# Side-chain swaps in a nanobody designed against a bacterial toxin

Target, a bacterial toxin or one domain of it: MIVWDEKKNIKLKLERNISFETVSDIILNKQYLDILDNPSRADQNLFVIEVNKYIYAVPFIIDKESNIVLKTIFPSRKLNKKYGGKND

Starting nanobody, numbered sequentially along the chain: QVQLVESGGGLVQAGGSLRLSCAASGRGYRVLVMGWFRQAPGKERDIVAAIERSSGSTYYADSVKGRFTISRDNAKNTVYLQMNSLKPEDTAVYYCNALVQPIRTGNEKISWGQGTQVTVSS

Here is the predicted structure of the unmutated complex.
Amino acid sequence: MIVWDEKKNIKLKLERNISFETVSDIILNKQYLDILDNPSRADQNLFVIEVNKYIYAVPFIIDKESNIVLKTIFPSRKLNKKYGGKND
Amino acid sequence: QVQLVESGGGLVQAGGSLRLSCAASGRGYRVLVMGWFRQAPGKERDIVAAIERSSGSTYYADSVKGRFTISRDNAKNTVYLQMNSLKPEDTAVYYCNALVQPIRTGNEKISWGQGTQVTVSS
């Protein structure tokens, strides 16, 4: 199951026009571009996803019930350079 | 297009209160989330509070929790920010914004108001 903090979700909607619902749909459909270690948080990994032609990092953990717990969604200049514009 | 009109800003002494209002108007859009951001001189614009129109779920920045309350009047497409126990650090231009969805096909977008000055004197 994919879960998140709804207060964080509301903040993301107004700050970035992006939501955990959108991210959850991408993850469940296996449409993420990559999964990376989080260099800032050793206890978390990152999904790399594309939404509206922009690349986002999504920090997450796996809890004891095997839920994917999404922490936030942020753009990354480094990841956009590496994955952006779909190099296809 | 959606237009957002803020009101209620002004000058107030520390410890005082103000109530900001933001009315959304326009055709062809549905308002999904409304909120308040603020920008102090020399700083970036930061979120203060937000409310989801349908659920009433709210978000508050840590710096304002317990002092500010966001509320809504869905019949008027209006959001309010009650600001109590104001501090000089709250001095900023306060902007209303909204996440809106076209009733016809189209991408969600964020619309911004023009801003209202809040000045808290020590």
């Amino acid at each position: 199951m994919i879960v998140w903090d709804e207060k964080k979700n509301i903040k993301l909607k107004l700050e970035r026009n992006i939501s955990f619902e959108t991210v959850s749909d991408i993850i469940l459909n296996k449409q993420y571009l990559d999964i990376l270690d989080n260099p800032s948080r050793a206890d978390q990994n990152l999904f790399v996803i594309e939404v509206n032609k922009y690349i986002y990092a999504v920090p997450f953990i796996i809890d004891k019930e095997s839920n994917i717990v999404l922490k936030t969604i942020f753009p990354s200049r480094k990841l956009n350079k590496k994955y952006g514009g779909k190099n296809d | 297009q959606v237009q957002l009109v803020e009101s209620g800003g002004g000058l107030v002494q520390a410890g005082g209160s103000l109530r900001l209002s933001c009315a959304a108007s326009g055709r062809g859009y549905r308002v999904l989330v409304m909120g308040w951001f603020r920008q102090a001189p020399g700083k970036e614009r930061d979120i203060v509070a937000a409310i989801e129109r349908s659920s009433g779920s709210t978000y508050y920045a840590d710096s304002v929790k317990g002092r500010f309350t966001i509320s809504r009047d869905n019949a008027k497409n209006t959001v309010y920010l009650q600001m109590n126990s104001l501090k000089p650090e709250d001095t900023a231009v306060y902007y209303c914004n909204a996440l809106v969805q076209p009733i016809r096909t189209g991408n969600e977008k964020i619309s911004w108001g023009q801003g209202t000055q809040v000045t808290v004197s020590s």

All structures and binding changes described here were computed, and none was confirmed by measurement.

## Step 1: M34F/L99I

With M34F/L99I, the starting sequence, our initial working design, was predicted to remain much the better binder. In CDR1, M34 had grazed target L14, while L99 in CDR3 had rested against target K13. The swaps added a rigid ring and moved a branch nearer the backbone. The variant could not be placed reliably on the target, leaving the cause unclear.

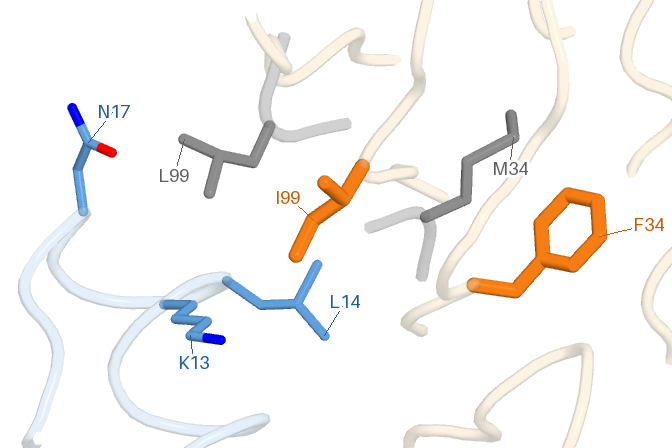
L99I and M34F near target K13, L14 and N17, with old side chains gray, new ones orange and target residues blue. Throughout, dashed lines are the polar contacts of just the one model drawn; only those that persist from model to model count as bonds in the text.

## Step 2: S57I/I110G

With S57I/I110G in place, predicted binding was weaker. In CDR2, I57 reached target E6 and I10, where serine had only brushed I10. In CDR3, I110 had covered target L14 and N17, but glycine kept just a faint touch on N17, and binder E108 lost its backbone hydrogen bond to that residue. Uncovering the hydrophobic L14 plausibly outweighed any gain.

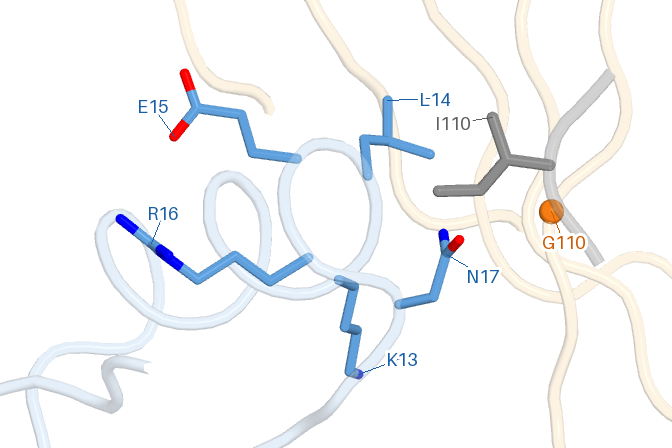
I110G beside target L14, E15 and N17.

## Step 3: N97D/E108D

Here N97D/E108D sharply lowered predicted binding. Both CDR3 residues had made hydrogen bonds, N97 to the backbone of target L14 and E108 through its own backbone to target N17. No dependable complex emerged. Aspartate lacks asparagine's donor group and would bring negative charge near target E15, a possible but unisolated cause.

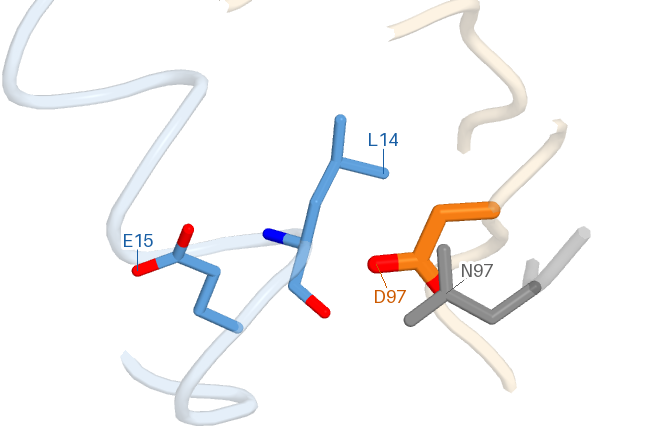
N97D beside target L14 and E15.

## Step 4: Y59L/L99D

Put simply, Y59L/L99D was expected to make the nanobody stick far less tightly. Y59 in CDR2 had lain across K7, I10 and K11 of the target helix, and L99 against K13. Both swaps reduced the nonpolar surface available to these residues, and the modelled placement became uncertain. Offering K13 an opposite charge did not rescue the pair.

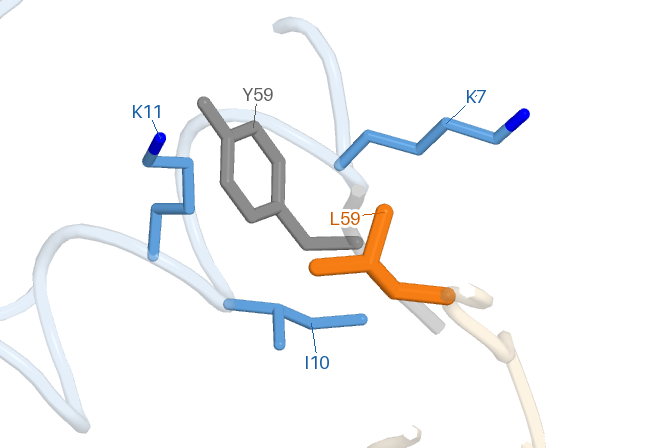
Y59L beside target K7, I10 and K11.

## Step 5: L99M/K109L

Introducing L99M/K109L left predicted binding about the same, and the working design was retained. The longer, flexible M99 kept leucine's contact with target K13 and extended to N17. Position 109 in CDR3 only skimmed target N17, whether lysine or leucine. The extra reach brought no evident benefit.

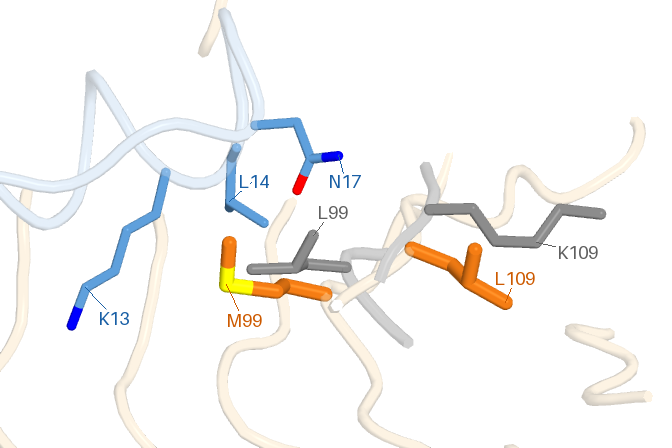
L99M and K109L near target K13, L14 and N17.

## Step 6: N97S/I110A

The computed outcome of N97S/I110A for engagement of the target was a large loss, with no trustworthy binding arrangement. Both swaps shortened side chains around target L14. Serine may have been unable to reach the backbone as N97 had, and alanine offered little of the cover that I110 gave L14 and N17.

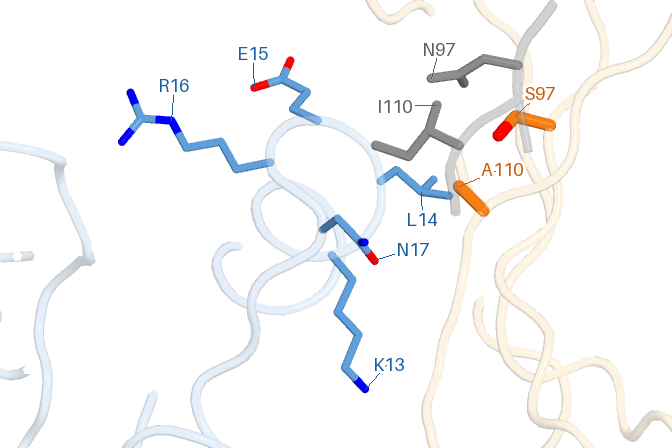
I110A and N97S near target L14, E15 and N17.

## Step 7: Y59R/N97L

Against Y59R/N97L, the working design was predicted to be by far the better binder. Arginine replaced the ring lying on target K7, I10 and K11 with a positive charge that the lysines might repel. Leucine could not form N97's hydrogen bond to target L14. The variant's placement was too uncertain to separate these explanations.

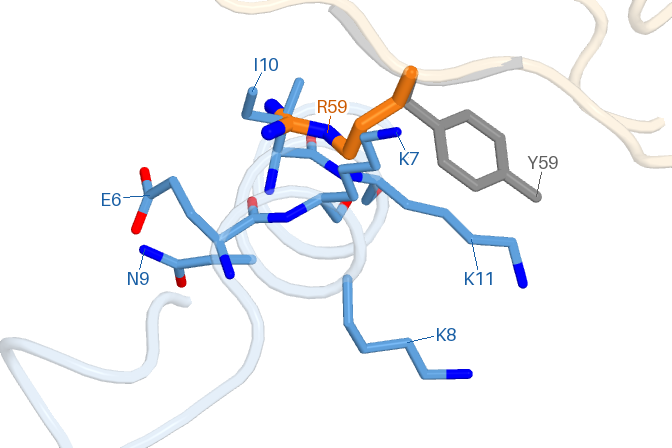
Y59R, laid onto the earlier design's pose, near target K7, I10 and K11.

## Step 8: L99Y/K109F

With L99Y/K109F in place, predicted binding was much stronger, and this became the working design. Y99 lay against both target K13 and N17, where leucine had met only K13. F109, like lysine, just grazed N17. Elsewhere, binder N97 settled against target L14, and N107 in CDR3 gained a hydrogen bond to target N52.

A flat ring can suit a lysine's hydrocarbon stem and an asparagine's amide. Since M99 had reached the same residues without benefit, shape or a resettling of CDR3 may have mattered more than reach. Neither swap was tested alone.

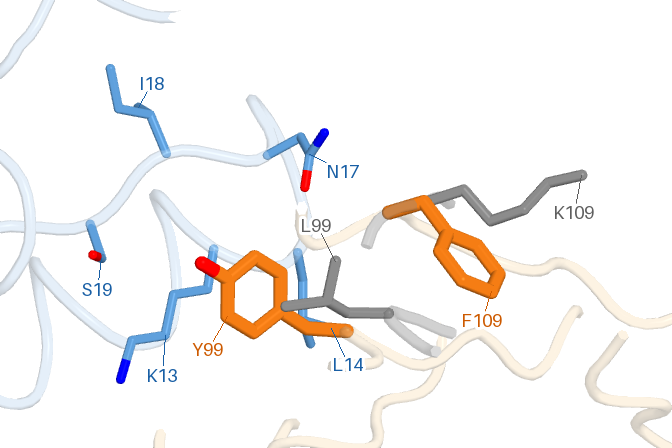
L99Y and K109F near target K13, L14 and N17.

## Step 9: E52D/E108T

Here E52D/E108T raised predicted binding, and both swaps joined the working design. In CDR2, E52 had formed a salt bridge with target K13 but sat near the like charges of target E6 and E21. The shorter D52 gave up the bridge and stayed near E6, yet cleared E21 and met I10.

T108 kept the backbone hydrogen bond to target N17 and also bonded to it through its side chain, while binder V33 in CDR1 regained contact with target K13. Less repulsion, better hydrogen bonding or both could explain the gain.

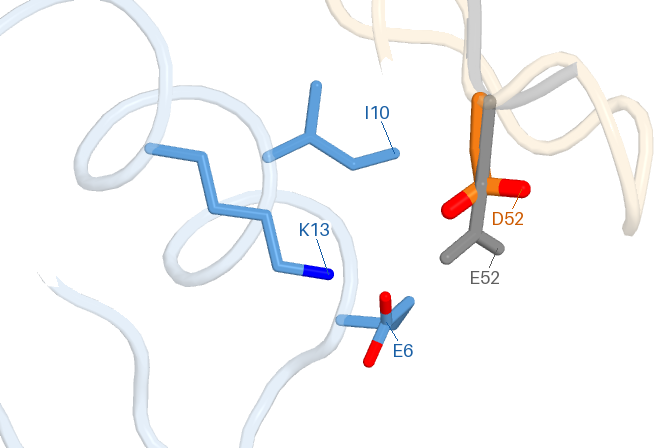
E52D beside target E6, I10 and K13.

## Step 10: R53M/S57I

Put simply, R53M/S57I was expected to leave the nanobody sticking much as before, so it was not kept. Position 53 in CDR2 made no consistent target contact with either side chain. I57 leaned on target E6, whereas serine had brushed I10. A hydrocarbon probably had little to gain beside a charged glutamate.

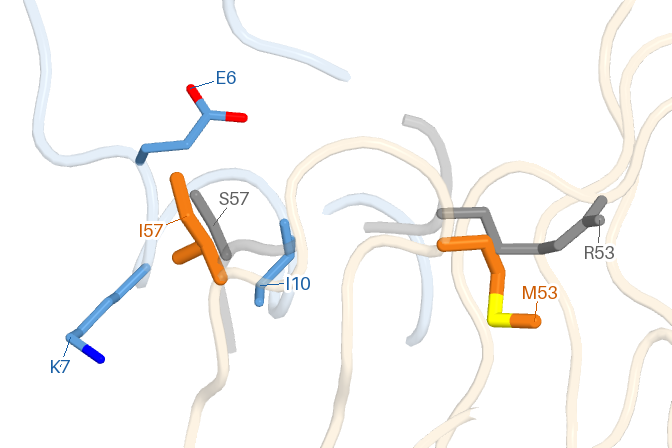
S57I and R53M near target E6, K7 and I10.

## Step 11: G35S/Y99S

Introducing G35S/Y99S greatly lowered predicted binding and left no credible model of the complex. G35 in CDR1 had lain at the edge of target L14, where a polar side chain might not fit. Serine at 99 removed the ring covering target K13 and N17. Either change could have been responsible.

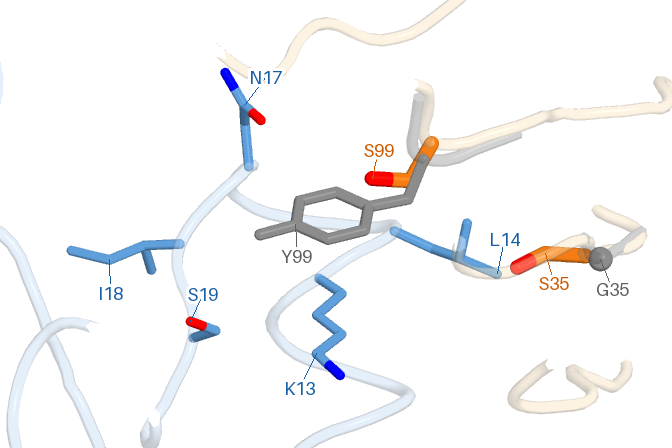
Y99S and G35S, laid onto the earlier design's pose, near target K13, L14 and N17.

## Step 12: S57I/Q101R

The computed outcome of S57I/Q101R was essentially no change, and the working design stood. I57 again traded serine's slight touch on target I10 for contact with E6, while binder V33 slipped off target K13. Position 101 in CDR3 had no lasting target contact before or after, so the added charge apparently found no partner.

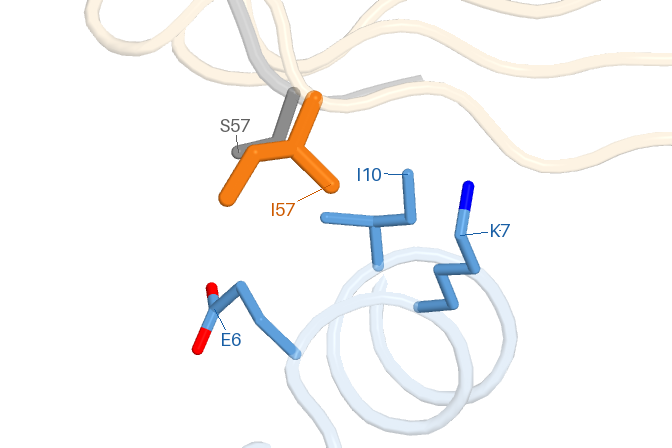
S57I beside target E6, K7 and I10.

## Step 13: V31I/S57I

With V31I/S57I, the working design was predicted to be roughly matched as a binder, and it stayed in place. Position 31 in CDR1 remained out of steady contact. I57 now met both target E6 and I10, but binder V33 again lost target K13. Contact seemed to have shifted without a net gain.

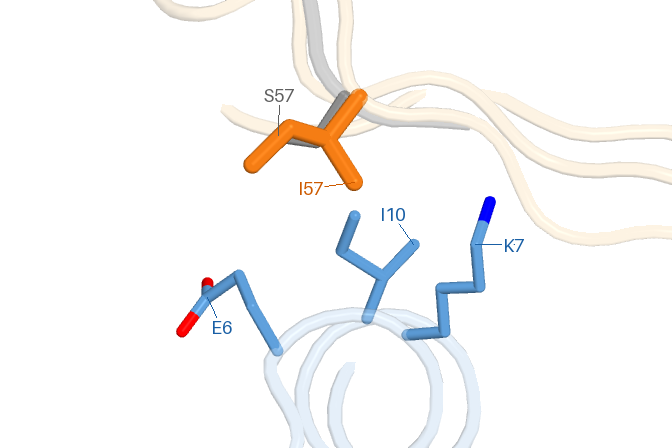
S57I with target E6, K7 and I10.

## Step 14: A50G/Y99R

With A50G/Y99R in place, predicted binding was about the same, and neither swap was adopted. Position 50 in CDR2 only skirted target I10 and L14 in either form. R99 lay along target K13 despite their like charges and hydrogen-bonded to N17, where tyrosine had rested on both.

Binder I47 in the framework gained contact with target L14 and E15, and Y59 with K7. However, N97 lost its close fit against L14, and N107 its bond to target N52. These changes may have cancelled out.

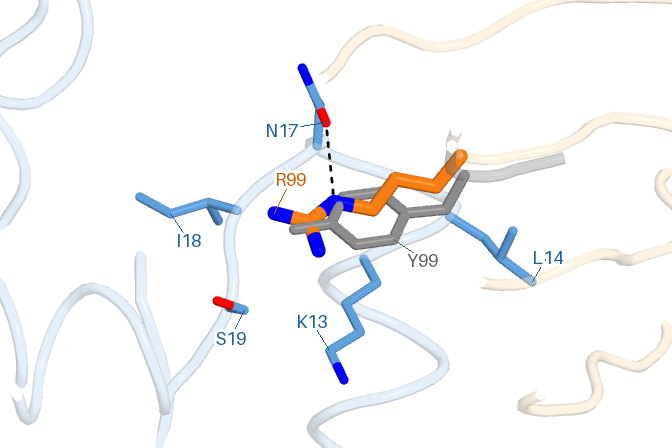
Y99R beside target K13, L14 and N17.

## Step 15: S57I/N107E

Here S57I/N107E kept predicted binding steady and was not carried forward. I57 extended serine's light contact with target I10 and reached E6, while E107 gave up asparagine's hydrogen bond to target N52. Because S57I had accompanied other neutral results, that bond was probably dispensable. The same pattern pointed to I110G as the likelier cause of the loss in step 2.

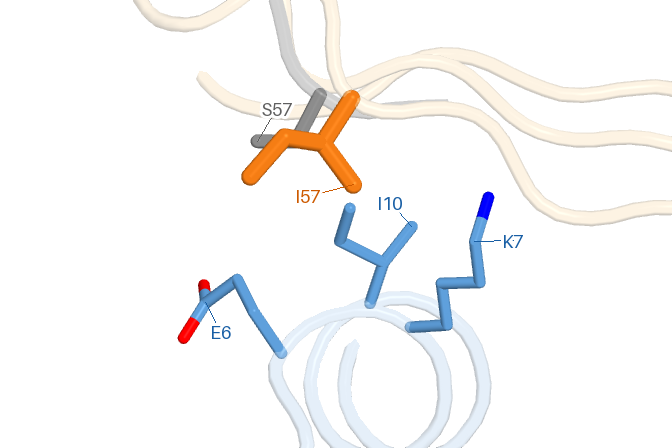
S57I near target E6, K7 and I10.

## Step 16: G35A/Y99W

Put simply, G35A/Y99W was expected to make the nanobody stick far less tightly. A35 pressed on target L14, which glycine had only grazed. W99 kept tyrosine's contacts with target K13 and N17, reached S19 and hydrogen-bonded to N17. Binder Y59 also gained target K7, and I110 gained E15.

Against this, V33 lost target K13, D52 lost I10, and T58 in CDR2 lost a backbone hydrogen bond to K7. Framework D46 came near the like charge of target E15. The added bulk, from either swap, may have shifted the nanobody out of its earlier fit.

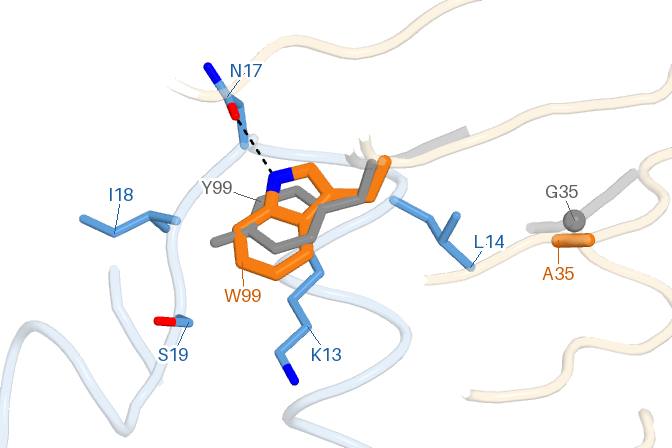
Y99W and G35A near target K13, L14, N17 and S19.

## Step 17: Y59F/Y99F

Introducing Y59F/Y99F left predicted binding largely intact, and the working design was unchanged. F59 still rested on target K11, and F99 on K13 and N17, just as the tyrosines had. Both hydroxyls therefore appeared expendable, with the rings supplying the contact.

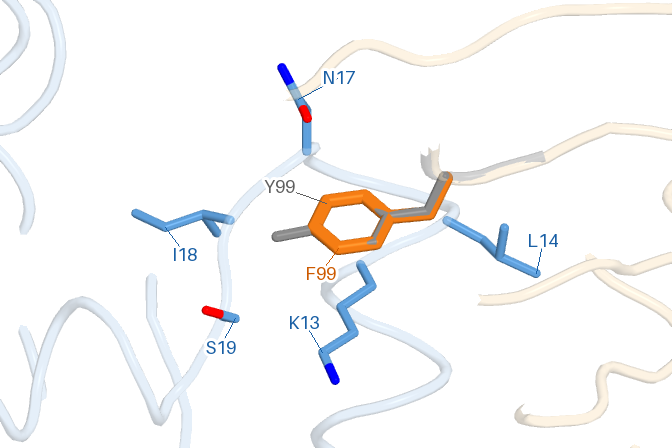
Y99F beside target K13, L14 and N17.

## The resulting design

The best design was that of step 9, carrying E52D/L99Y/E108T/K109F. It had a confidently modelled interface and was predicted to bind far better than the start.

Final sequence: QVQLVESGGGLVQAGGSLRLSCAASGRGYRVLVMGWFRQAPGKERDIVAAIDRSSGSTYYADSVKGRFTISRDNAKNTVYLQMNSLKPEDTAVYYCNAYVQPIRTGNTFISWGQGTQVTVSS

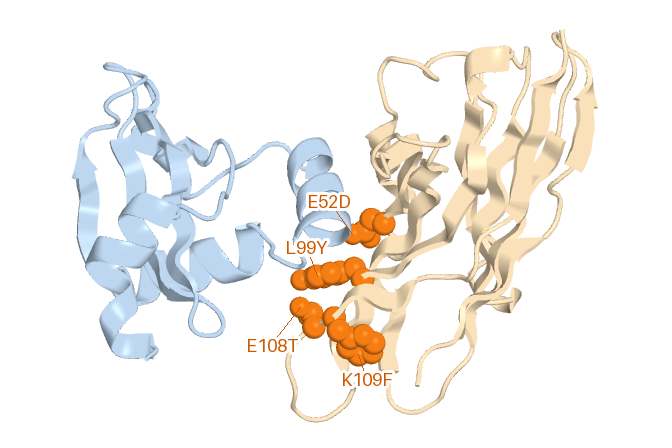
The whole final complex, with the target pale blue, the binder pale orange and side chains that differ from the start as orange spheres.

## What this target wants from a binder

The predictions favored a binder that cradled the target helix around L14 and held N17 in the following loop. Binder V33, framework F37, N97 and I110 surrounded L14. A sizeable hydrophobic side chain appeared to suit 110, and asparagine suited 97, where it bonded to the target backbone. Framework I47 and a ring at 59 lay against target K11, while the backbone of T58 bonded to K7.

At 99, tyrosine or phenylalanine spanned target K13 and N17, although arginine was tolerated alongside A50G. The preferred design paired Y99 with F109, whose role the contacts did not explain. It also combined a short acid at 52 with a small hydrogen-bonding threonine at 108, at the cost of a salt bridge.

The predictions argued against trimming 110, replacing N97, removing the ring at 59, enlarging G35, or placing a small polar residue or tryptophan at 99. Each warning came from paired swaps and remains an inference. Changes at 31, 53, 57, 101 and 107 brought no evident gain, and additional contacts alone did not ensure stronger predicted binding.